# Designing a minibinder against a Cladophialophora ABM domain

A phenylalanine lies between an arginine and an isoleucine along one face of a strand in the target, an ABM domain-containing protein from Cladophialophora. That strand, with neighbouring helices and loops, forms the site for an 83-residue minibinder that approaches it with two helices.

Target sequence: MSKALQIPHEGITFHVTYKIDPSNVDKFIEALRPAWEATCNMPECIYFDVFHFSSEPGTFRITEVWNRDMEWIEENHVAKDHYQRYRNAIGSIVLKREFEILDRLQKWSIVKKGYLEGSVKTKDEL

Starting binder: MTDEEKNAQNDAREAKAKEKQDLVQEQINVLRDIVIANGNSEELKEAFQKASQALDKIDTKLDRDIYYSYKRKKKIQREAEAQ

The two are predicted to dock like this:
């Protein structure tokens, strides 16, 4: 395997899972939107995705891959207004929060070229 | 202290932080229901928001403890694989 396929060791991958009462799903999404927009502008966040559990309505999982460690993320992202506003906005509706750090098995990863186009399309745009 | 002993200490710290998070989250969920039942008065909403901010600090502490536990385990794994 060539060195070009190796990913630097110092990044971090994690899940944050939120349980929200289904009646507050719209509030959660609208609170997340500005934090997501700010995160999109950070080149250090190299992957960000949001999942909803159809088997457990109101449960969301956010998966993030960063090319910086946790100390950097705390200082440059978590401590900043864009993230703190998000945390304040969802604090009233979160029933449970879990945080998990994961090791990527990098050789198993694949992302197809049109992936993000599907993730932002509305029904009218399909 | 050996890496194994440090790992055990980190695990205990993480478990204690998780127990605290669970306890405080349960009480905040009960408080939320009380605030809603009382018409979401501005005074009650402000008090609840402060409590939620305290939980956010507890969440942050747990994330840190999880991170340091992870780092210790990775160090042990790398050393085992390097031999």
């Amino acid at each position: 395997m060539s060195k070009a396929l190796q990913i630097p060791h110092e990044g971090i991958t994690f899940h944050v899972t939120y349980k929200i009462d289904p009646s507050n799903v719209d509030k959660f999404i609208e609170a997340l939107r500005p934090a997501w927009e700010a995160t999109c502008n950070m080149p250090e966040c190299i992957y960000f995705d949001v999942f909803h559990f159809s088997s457990e309505p109101g449960t969301f999982r956010i998966t993030e891959v960063w090319n910086r460690d946790m100390e950097w993320i705390e200082e440059n992202h978590v401590a900043k207004d864009h993230y703190q506003r998000y945390r304040n906005a969802i604090g009233s509706i979160v029933l449970k929060r879990e945080f998990e750090i994961l090791d990527r098995l990098q050789k198993w990863s694949i992302v197809k070229k049109g992936y993000l186009e599907g993730s932002v399309k509305t029904k009218d745009e399909l | 202290m050996t890496d194994e002993e440090k790992n055990a200490q980190n695990d205990a710290r993480e478990a204690k932080a998780k127990e605290k998070q669970d306890l405080v989250q349960e009480q905040i969920n009960v408080l939320r229901d009380i605030v809603i039942a009382n018409g979401n008065s501005e005074e009650l909403k402000e008090a609840f928001q402060k409590a939620s901010q305290a939980l956010d600090k507890i969440d942050t502490k747990l994330d840190r403890d999880i991170y340091y536990s992870y780092k210790r385990k990775k160090k042990i794994q790398r050393e085992a694989e390097a031999q």

Nothing here is measured in a lab: structures and outcomes alike are computed. Each variant edits the binder and is compared with the reference, the best design so far. Edits come in pairs, so their individual effects can usually only be inferred.

## Variant 1

Up, down, or flat: predicted binding after p.Arg32Leu + p.Arg78Gln?

Down. From helix 1, Arg32 hydrogen-bonds to the backbone of the target's loop residues Ser92 and Val94. Leucine has no side-chain donor and only grazes the target, which probably explains the loss. Position 78, in helix 2, makes no lasting contact either way. The starting design remains the reference.

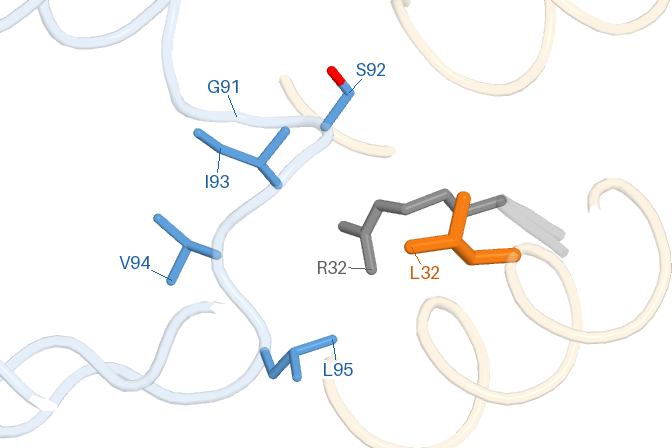
p.Arg32Leu beside target residues Gly91 to Leu95, with the old side chain gray, the new one orange and the target's residues blue. Only one of the repeated predictions is pictured each time, with dashes for its possible hydrogen bonds; a bond that most other predictions lack is treated as absent in the text.

## Variant 2

Does p.Asn10Asp + p.Gln53Lys improve predicted binding, or is it a liability?

It improves predicted binding. Position 10, in helix 1, has no lasting target contact before or after. In helix 2, Gln53 brushes the target's Asn88, and lysine loses even that. The contacts do not explain the gain. Both edits enter the reference.

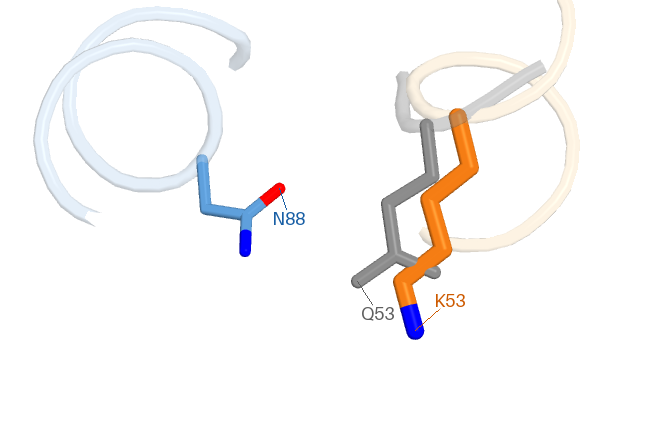
p.Gln53Lys near the target's Asn88.

## Variant 3

Suppose someone swaps in p.Lys18Glu + p.Lys74Glu. Is that an upgrade for predicted binding?

No, a large downgrade. Lys18 in helix 1 loses its salt bridge to the target's Glu98. Lys74 in helix 2 loses its bridge to the target's Asp103, and the new glutamate puts negative charge beside that aspartate. The pose shifts, and binder Ile66 leaves the target's Ile101. Repulsion replacing attraction is a likely cause. The reference stays.

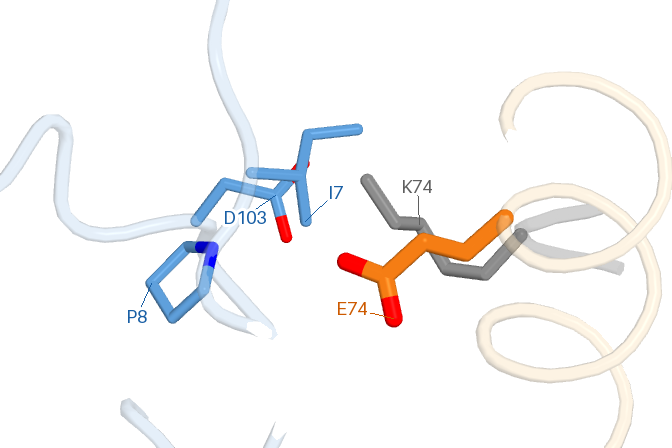
p.Lys74Glu with the target's Ile7, Pro8 and Asp103.

## Variant 4

After p.Tyr70Thr + p.Arg78Met, is predicted binding up, down, or flat?

Down. Tyr70, in helix 2, lies against the target's Ile101 and hydrogen-bonds to its Asp103. Threonine reaches only Ile101, and binder Lys74 also loses its close fit against Asp103. Met78 newly touches the target's His9, apparently too little to compensate. Neither edit is kept.

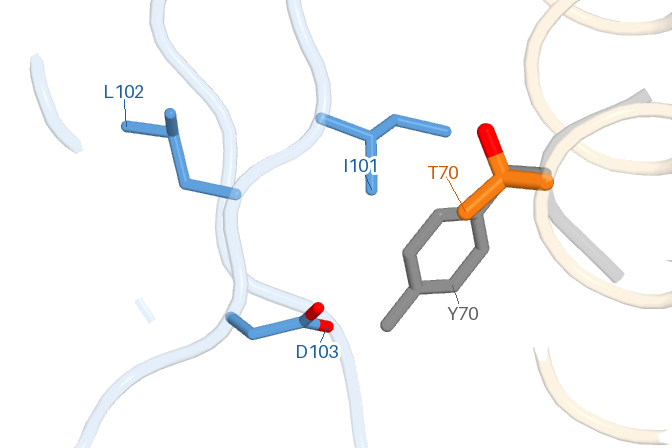
p.Tyr70Thr beside the target's Ile101, Leu102 and Asp103.

## Variant 5

Is p.Lys18Met + p.Arg32Tyr a predicted improvement or a liability?

A large liability. Met18 cannot form lysine's salt bridge with the target's Glu98 and merely skims its Phe99. Tyr32 rests on the target's Ser92 without arginine's backbone hydrogen bonds. Binder Asp59 gains a bridge to the target's Arg97, but the polar losses on helix 1 seem to matter more. The reference holds.

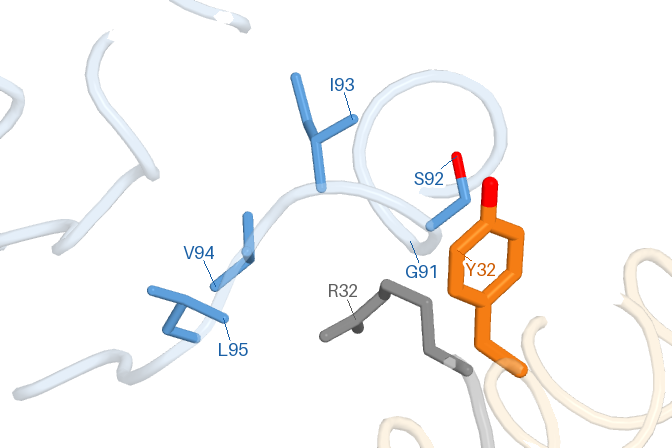
p.Arg32Tyr against the target segment from Gly91 to Leu95.

## Variant 6

Would swapping in p.Arg32Tyr + p.Asp56Asn upgrade predicted binding?

No, it is a downgrade. Tyr32 again lacks the backbone bonds. In helix 2, Asn56 turns a salt bridge with the target's Arg87 into a hydrogen bond. Binder Lys18 loses its bridge, while Asp22 and Asp59 gain bridges to the target's Lys96 and Arg97. The recurring loss at position 32 is the likeliest cause, and both edits are dropped.

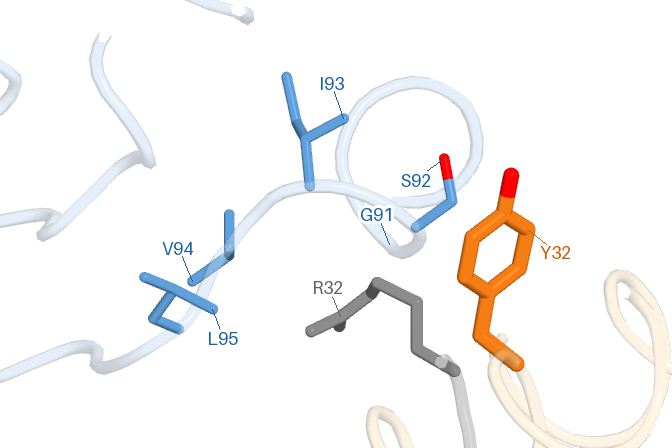
p.Arg32Tyr with the target's Ser92, Ile93 and Val94.

## Variant 7

Up, down, or flat: predicted binding after p.Asn29Trp + p.Arg78Tyr?

Far down. Trp29, in helix 1, keeps asparagine's hydrogen bond to the backbone of the target's Leu95, and Tyr78 gains contact with the target's His9. However, binder Gln25 and Arg32 lose their bonds to the target's Val94 backbone. The bulky indole may disturb its neighbours on the helix. The reference is unchanged.

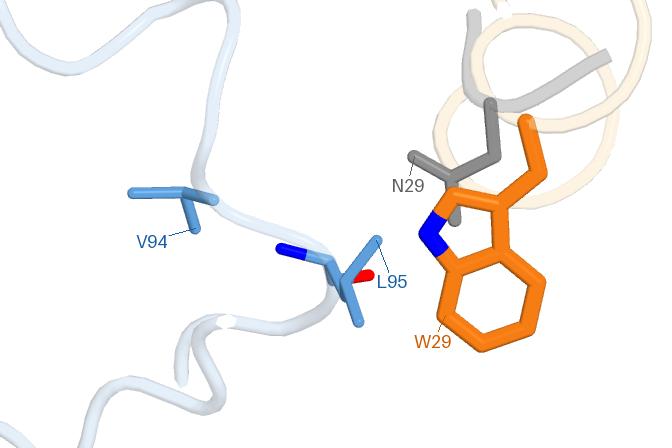
p.Asn29Trp beside the target's Val94 and Leu95.

## Variant 8

Does p.Phe48Tyr + p.Lys71Gln help predicted binding, or is it a liability?

It is a liability. Both positions are in helix 2. Tyr48 still lies against the target's Ser92 and adds hydrogen bonds to the backbone there and at Gly91. Gln71 gives up lysine's salt bridge to the target's Glu71. Either that loss or the cost of taking a hydroxyl out of water could outweigh the new bonds. Neither edit survives.

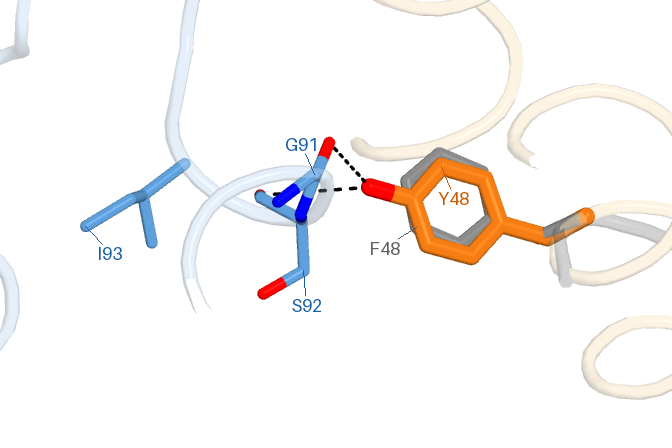
p.Phe48Tyr near the target's Gly91, Ser92 and Ile93.

## Variant 9

Suppose the binder takes p.Asp63Gln + p.Ile66Trp. Is that a predicted upgrade?

No, a large downgrade, and the binder can no longer be placed reliably. In the reference, helix 2 uses Asp63 to form a salt bridge with the target's Arg97, and Ile66 to cover its Phe99 and Ile101. Removing the charge while adding a large ring plausibly spoils this central fit, though the new contacts are unknown. The reference stays.

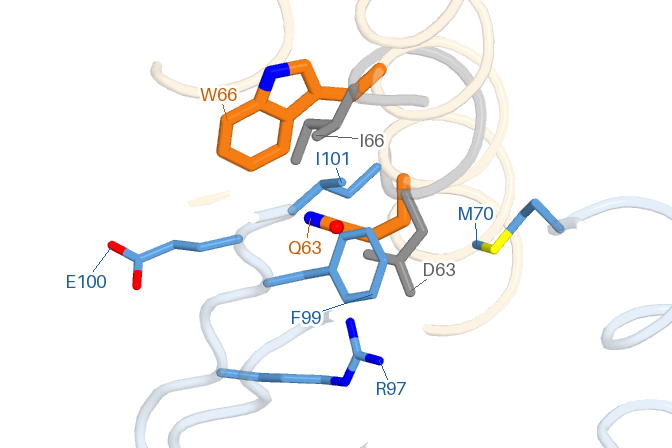
p.Asp63Gln + p.Ile66Trp laid onto the reference's pose, near the target's Arg97, Phe99 and Ile101.

## Variant 10

After p.Ser52Tyr + p.Asp59Met, is predicted binding up, down, or flat?

Up. In helix 2, Ser52 hydrogen-bonds to the target's Gly91 backbone. Tyrosine bonds to the Arg87 backbone instead and spreads across the target's Arg87, Asn88 and Gly91. Met59 gives up a salt bridge with Arg87 but stays against the target's Arg97. Binder Phe48 and Lys53 gain contacts, while Lys18 loses its bridge. Broader coverage of the target helix may explain the gain. Both edits join the reference.

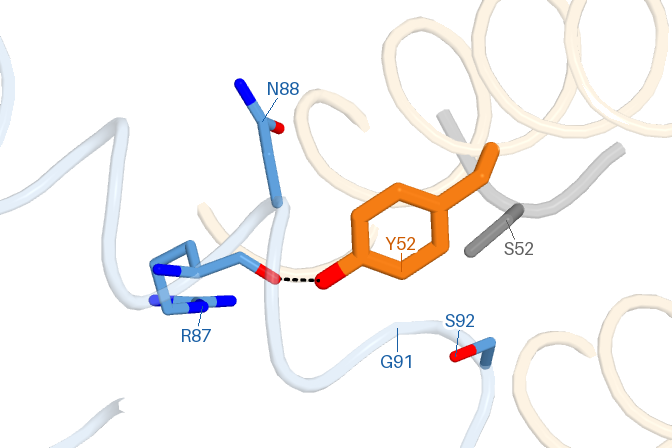
p.Ser52Tyr with the target's Arg87, Asn88, Gly91 and Ser92.

## Variant 11

Is p.Gln25Glu + p.Tyr67Leu an improvement in predicted binding, or a liability?

A liability. In helix 1, Glu25 trades glutamine's bond to the target's Val94 backbone for a salt bridge to Lys96 and a backbone bond at Arg97. In helix 2, Leu67 keeps tyrosine's contacts with the target's Ile12, Met70 and Ile101, and adds Phe99. Binder Asn29 and Met59 lose packing, however, and leucine may fill its patch less well than a ring. Neither edit is kept.

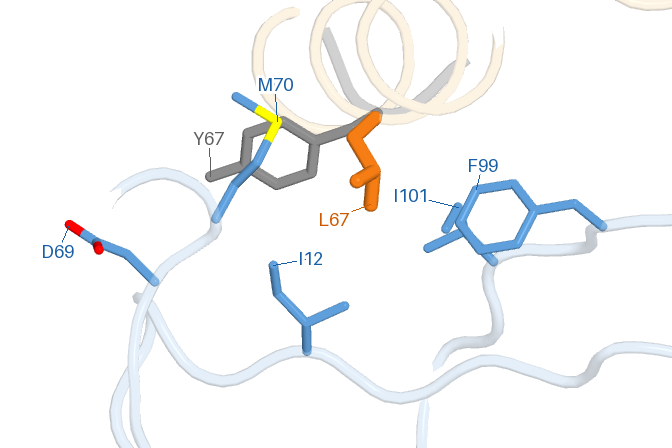
p.Tyr67Leu among the target's Ile12, Met70, Phe99 and Ile101.

## Variant 12

Would p.Arg32His + p.Tyr67Lys be an upgrade for predicted binding?

No, a downgrade. His32 touches the target's Ser92 but forfeits the backbone bonds. Lys67 leaves the target's Ile12, lies along its Phe14, Met70, Phe99 and Ile101, and forms a salt bridge with its Glu74. That bridge apparently cannot offset the loss of the arginine, the ring, or both. The reference holds.

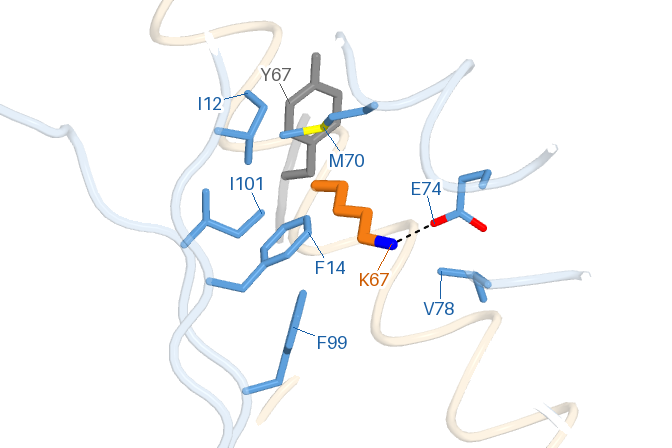
p.Tyr67Lys with the target's Phe14, Met70, Glu74, Phe99 and Ile101.

## Variant 13

Up, down, or flat: predicted binding after p.Phe48Leu + p.Gln49Tyr?

Down. Leu48 loses phenylalanine's contact with the target's Gly91 and Ser92. Next along helix 2, Tyr49 turns a glancing touch on the target's Asn88 into packing and a hydrogen bond, but binder Tyr52 loses its packing against the target's Arg87. Leucine probably lacks the reach needed here. Both edits are dropped.

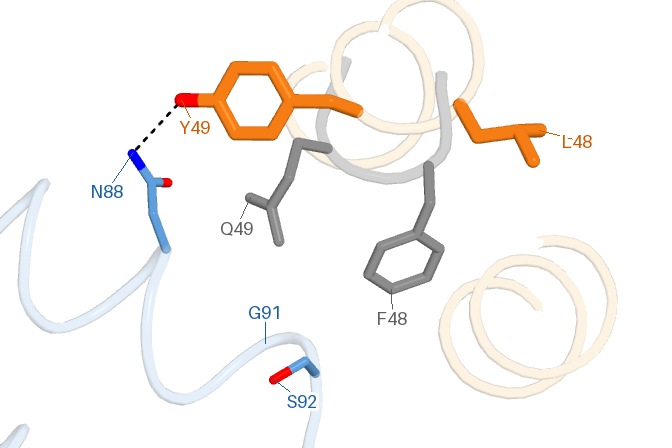
p.Phe48Leu + p.Gln49Tyr near the target's Asn88, Gly91 and Ser92.

## Variant 14

Does p.Ile28Gln + p.Tyr67Ile improve predicted binding, or is it a liability?

It is a large liability. In helix 1, Gln28 loses isoleucine's faint contact with the target's Gly91. Ile67 touches the same residues that leucine does in variant 11, while binder Tyr52 and Lys53 come away from the target's Asn88. The contacts scarcely explain so large a drop; polar Gln28 might unsettle the binder's own packing. The reference stays.

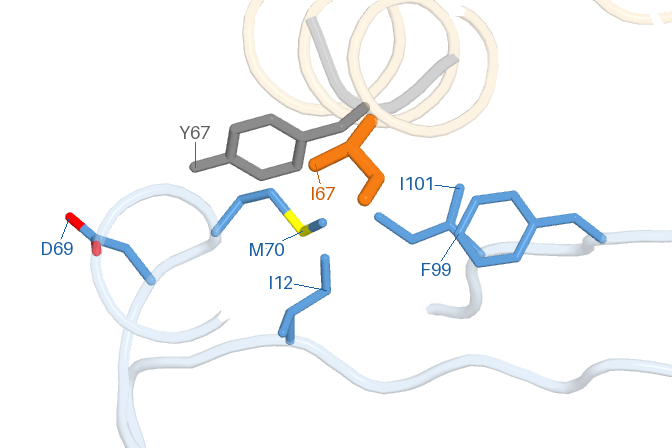
p.Tyr67Ile among the target's Ile12, Met70, Phe99 and Ile101.

## Variant 15

Suppose someone swaps in p.Phe48Ala + p.Ile66Asn. Is that a predicted upgrade?

No, a downgrade. Ala48 falls short of the target's Gly91 and Ser92, and polar Asn66 only grazes the Phe99 and Ile101 that isoleucine covers. Binder Tyr52 also trades its hold on the target's Arg87 and Asn88 for contact with Ser92. Lost nonpolar packing is the probable cause. Neither edit is kept.

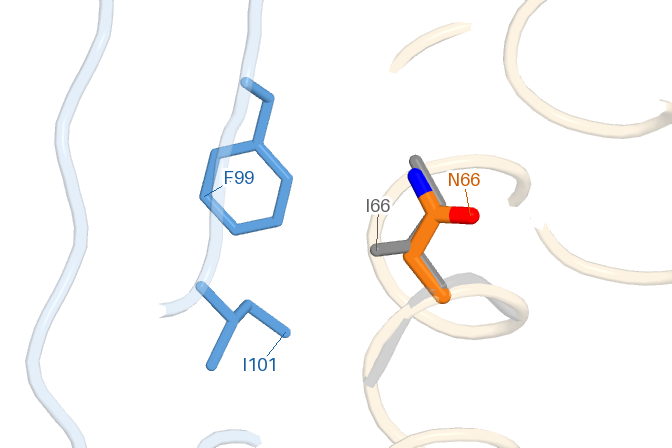
p.Ile66Asn beside the target's Phe99 and Ile101.

## Variant 16

After p.Gln49Asn + p.Met59Leu, is predicted binding up, down, or flat?

Flat. Asn49 loses a marginal touch on the target's Asn88. Leu59 leaves the target's Arg97 and just brushes its Arg87. Methionine's contact thus seems dispensable, which points tentatively to Tyr52 as the source of the gain in variant 10. The reference is unchanged.

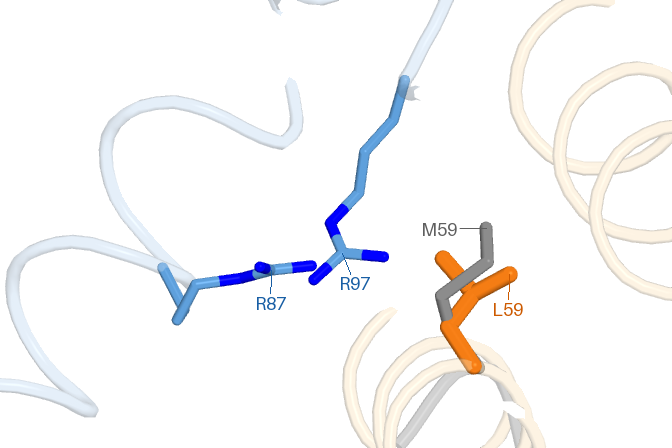
p.Met59Leu with the target's Arg87 and Arg97.

## Variant 17

Is p.Asp63Ala + p.Tyr68Thr a predicted improvement or a liability?

A large liability. Ala63 still touches the target's Phe99 but cannot pair with its Arg97. Thr68, also in helix 2, loses tyrosine's hydrogen bond to the target's Glu71. As in variant 9, a steep drop accompanies removal of the charge at position 63, making it the main suspect. The reference holds.

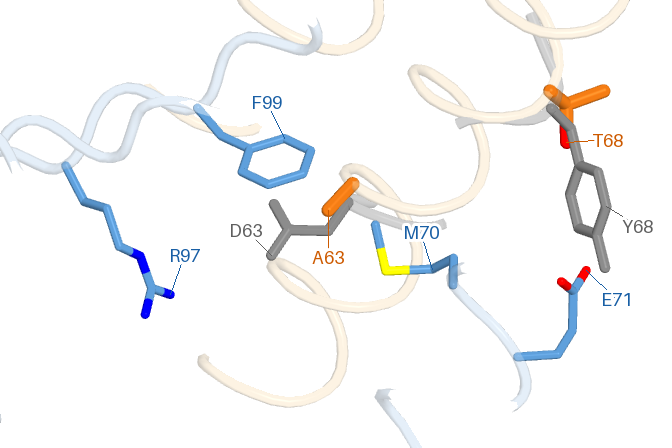
p.Asp63Ala + p.Tyr68Thr with the target's Met70, Glu71, Arg97 and Phe99.

## Variant 18

Would swapping in p.Lys18Asn + p.Tyr68Asp upgrade predicted binding?

No, it is more of a wash. In this reference Lys18 only skims the target, as does Asn18. Asp68 loses the hydrogen bond to the target's Glu71 and brings a negative charge near it, but binder Arg64 gains a salt bridge to that glutamate, perhaps compensating. Tyr68 appears replaceable, which strengthens the case for Asp63. The reference stays.

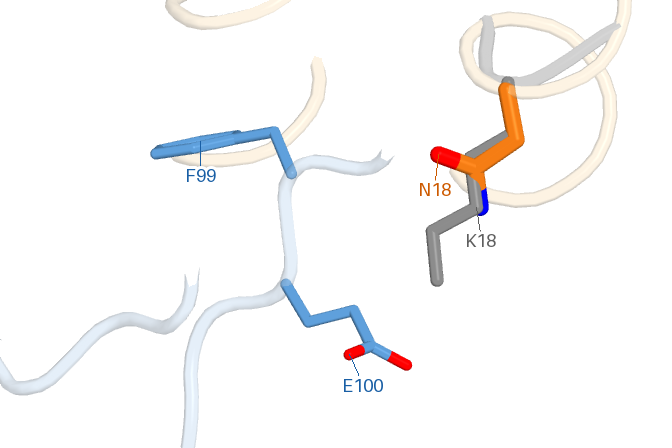
p.Lys18Asn near the target's Phe99 and Glu100.

## Variant 19

Up, down, or flat: predicted binding after p.Asp63Asn + p.Tyr70Phe?

Down. Asn63 keeps its contact with the target's Phe99 but loses the salt bridge to Arg97. Phe70 lies along the target's Ile101, Leu102 and Asp103, without the hydroxyl that bonds to Asp103. Both shapes are nearly preserved, so the missing charge, the missing hydroxyl, or both probably matter. Neither edit is kept.

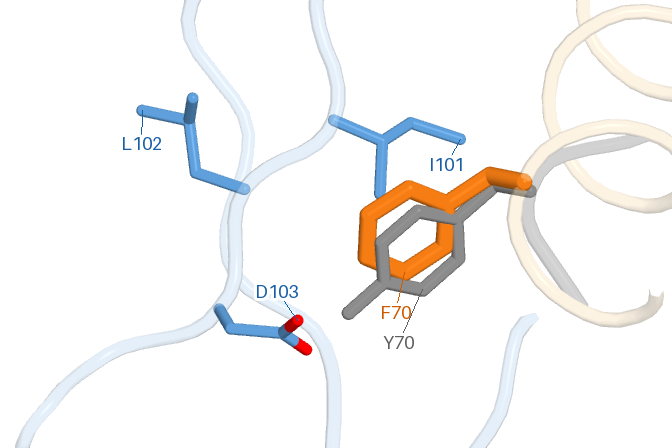
p.Tyr70Phe beside the target's Ile101, Leu102 and Asp103.

## The best design

Variant 10 is the best overall. It carries p.Asn10Asp + p.Ser52Tyr + p.Gln53Lys + p.Asp59Met, and its predicted binding is far better than that of the starting design, with a confidently modelled interface.

Final binder: MTDEEKNAQDDAREAKAKEKQDLVQEQINVLRDIVIANGNSEELKEAFQKAYKALDKIMTKLDRDIYYSYKRKKKIQREAEAQ

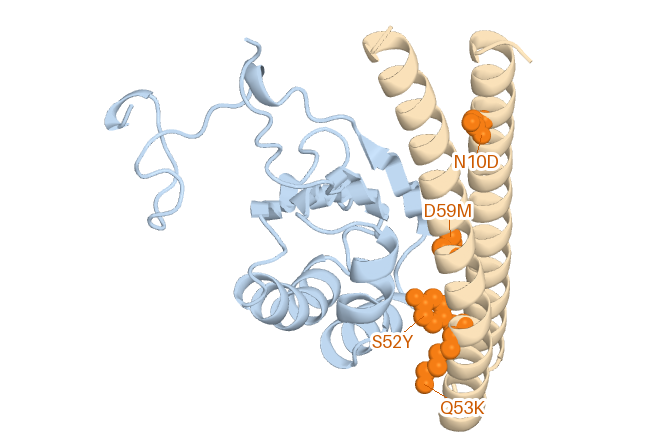
The whole final complex, with the target pale blue, the binder pale orange and the side chains that differ from the start as orange spheres.

## What this target wants

With no edit tested alone, these preferences remain inferences. On helix 1, the predictions favor polar side chains that bond to the target's backbone from Ser92 to Leu95: Gln25, Asn29 and especially Arg32, whose every replacement accompanies a loss.

On helix 2, they favor rings at Phe48 and Tyr52, covering the target between Arg87 and Ser92. Further along, compact nonpolar Ile66 and aromatic Tyr67 cover the patch formed by the target's Ile12, Met70, Phe99 and Ile101. Around that patch, the favored designs match charges. Binder Asp63 faces the target's Arg97, Asp56 faces Arg87, and Arg64 faces Glu74, while binder Lys74 and the Tyr70 hydroxyl meet the target's Asp103. Binder positions 18, 49, 59 and 68 look more tolerant in the final design.

The predictions argue against neutralizing binder position 63, placing an acid at 74, putting tryptophan at 29 or 66, and removing the rings at 48, 67 or 70. A new contact seldom seems to help when it costs an existing backbone bond or salt bridge.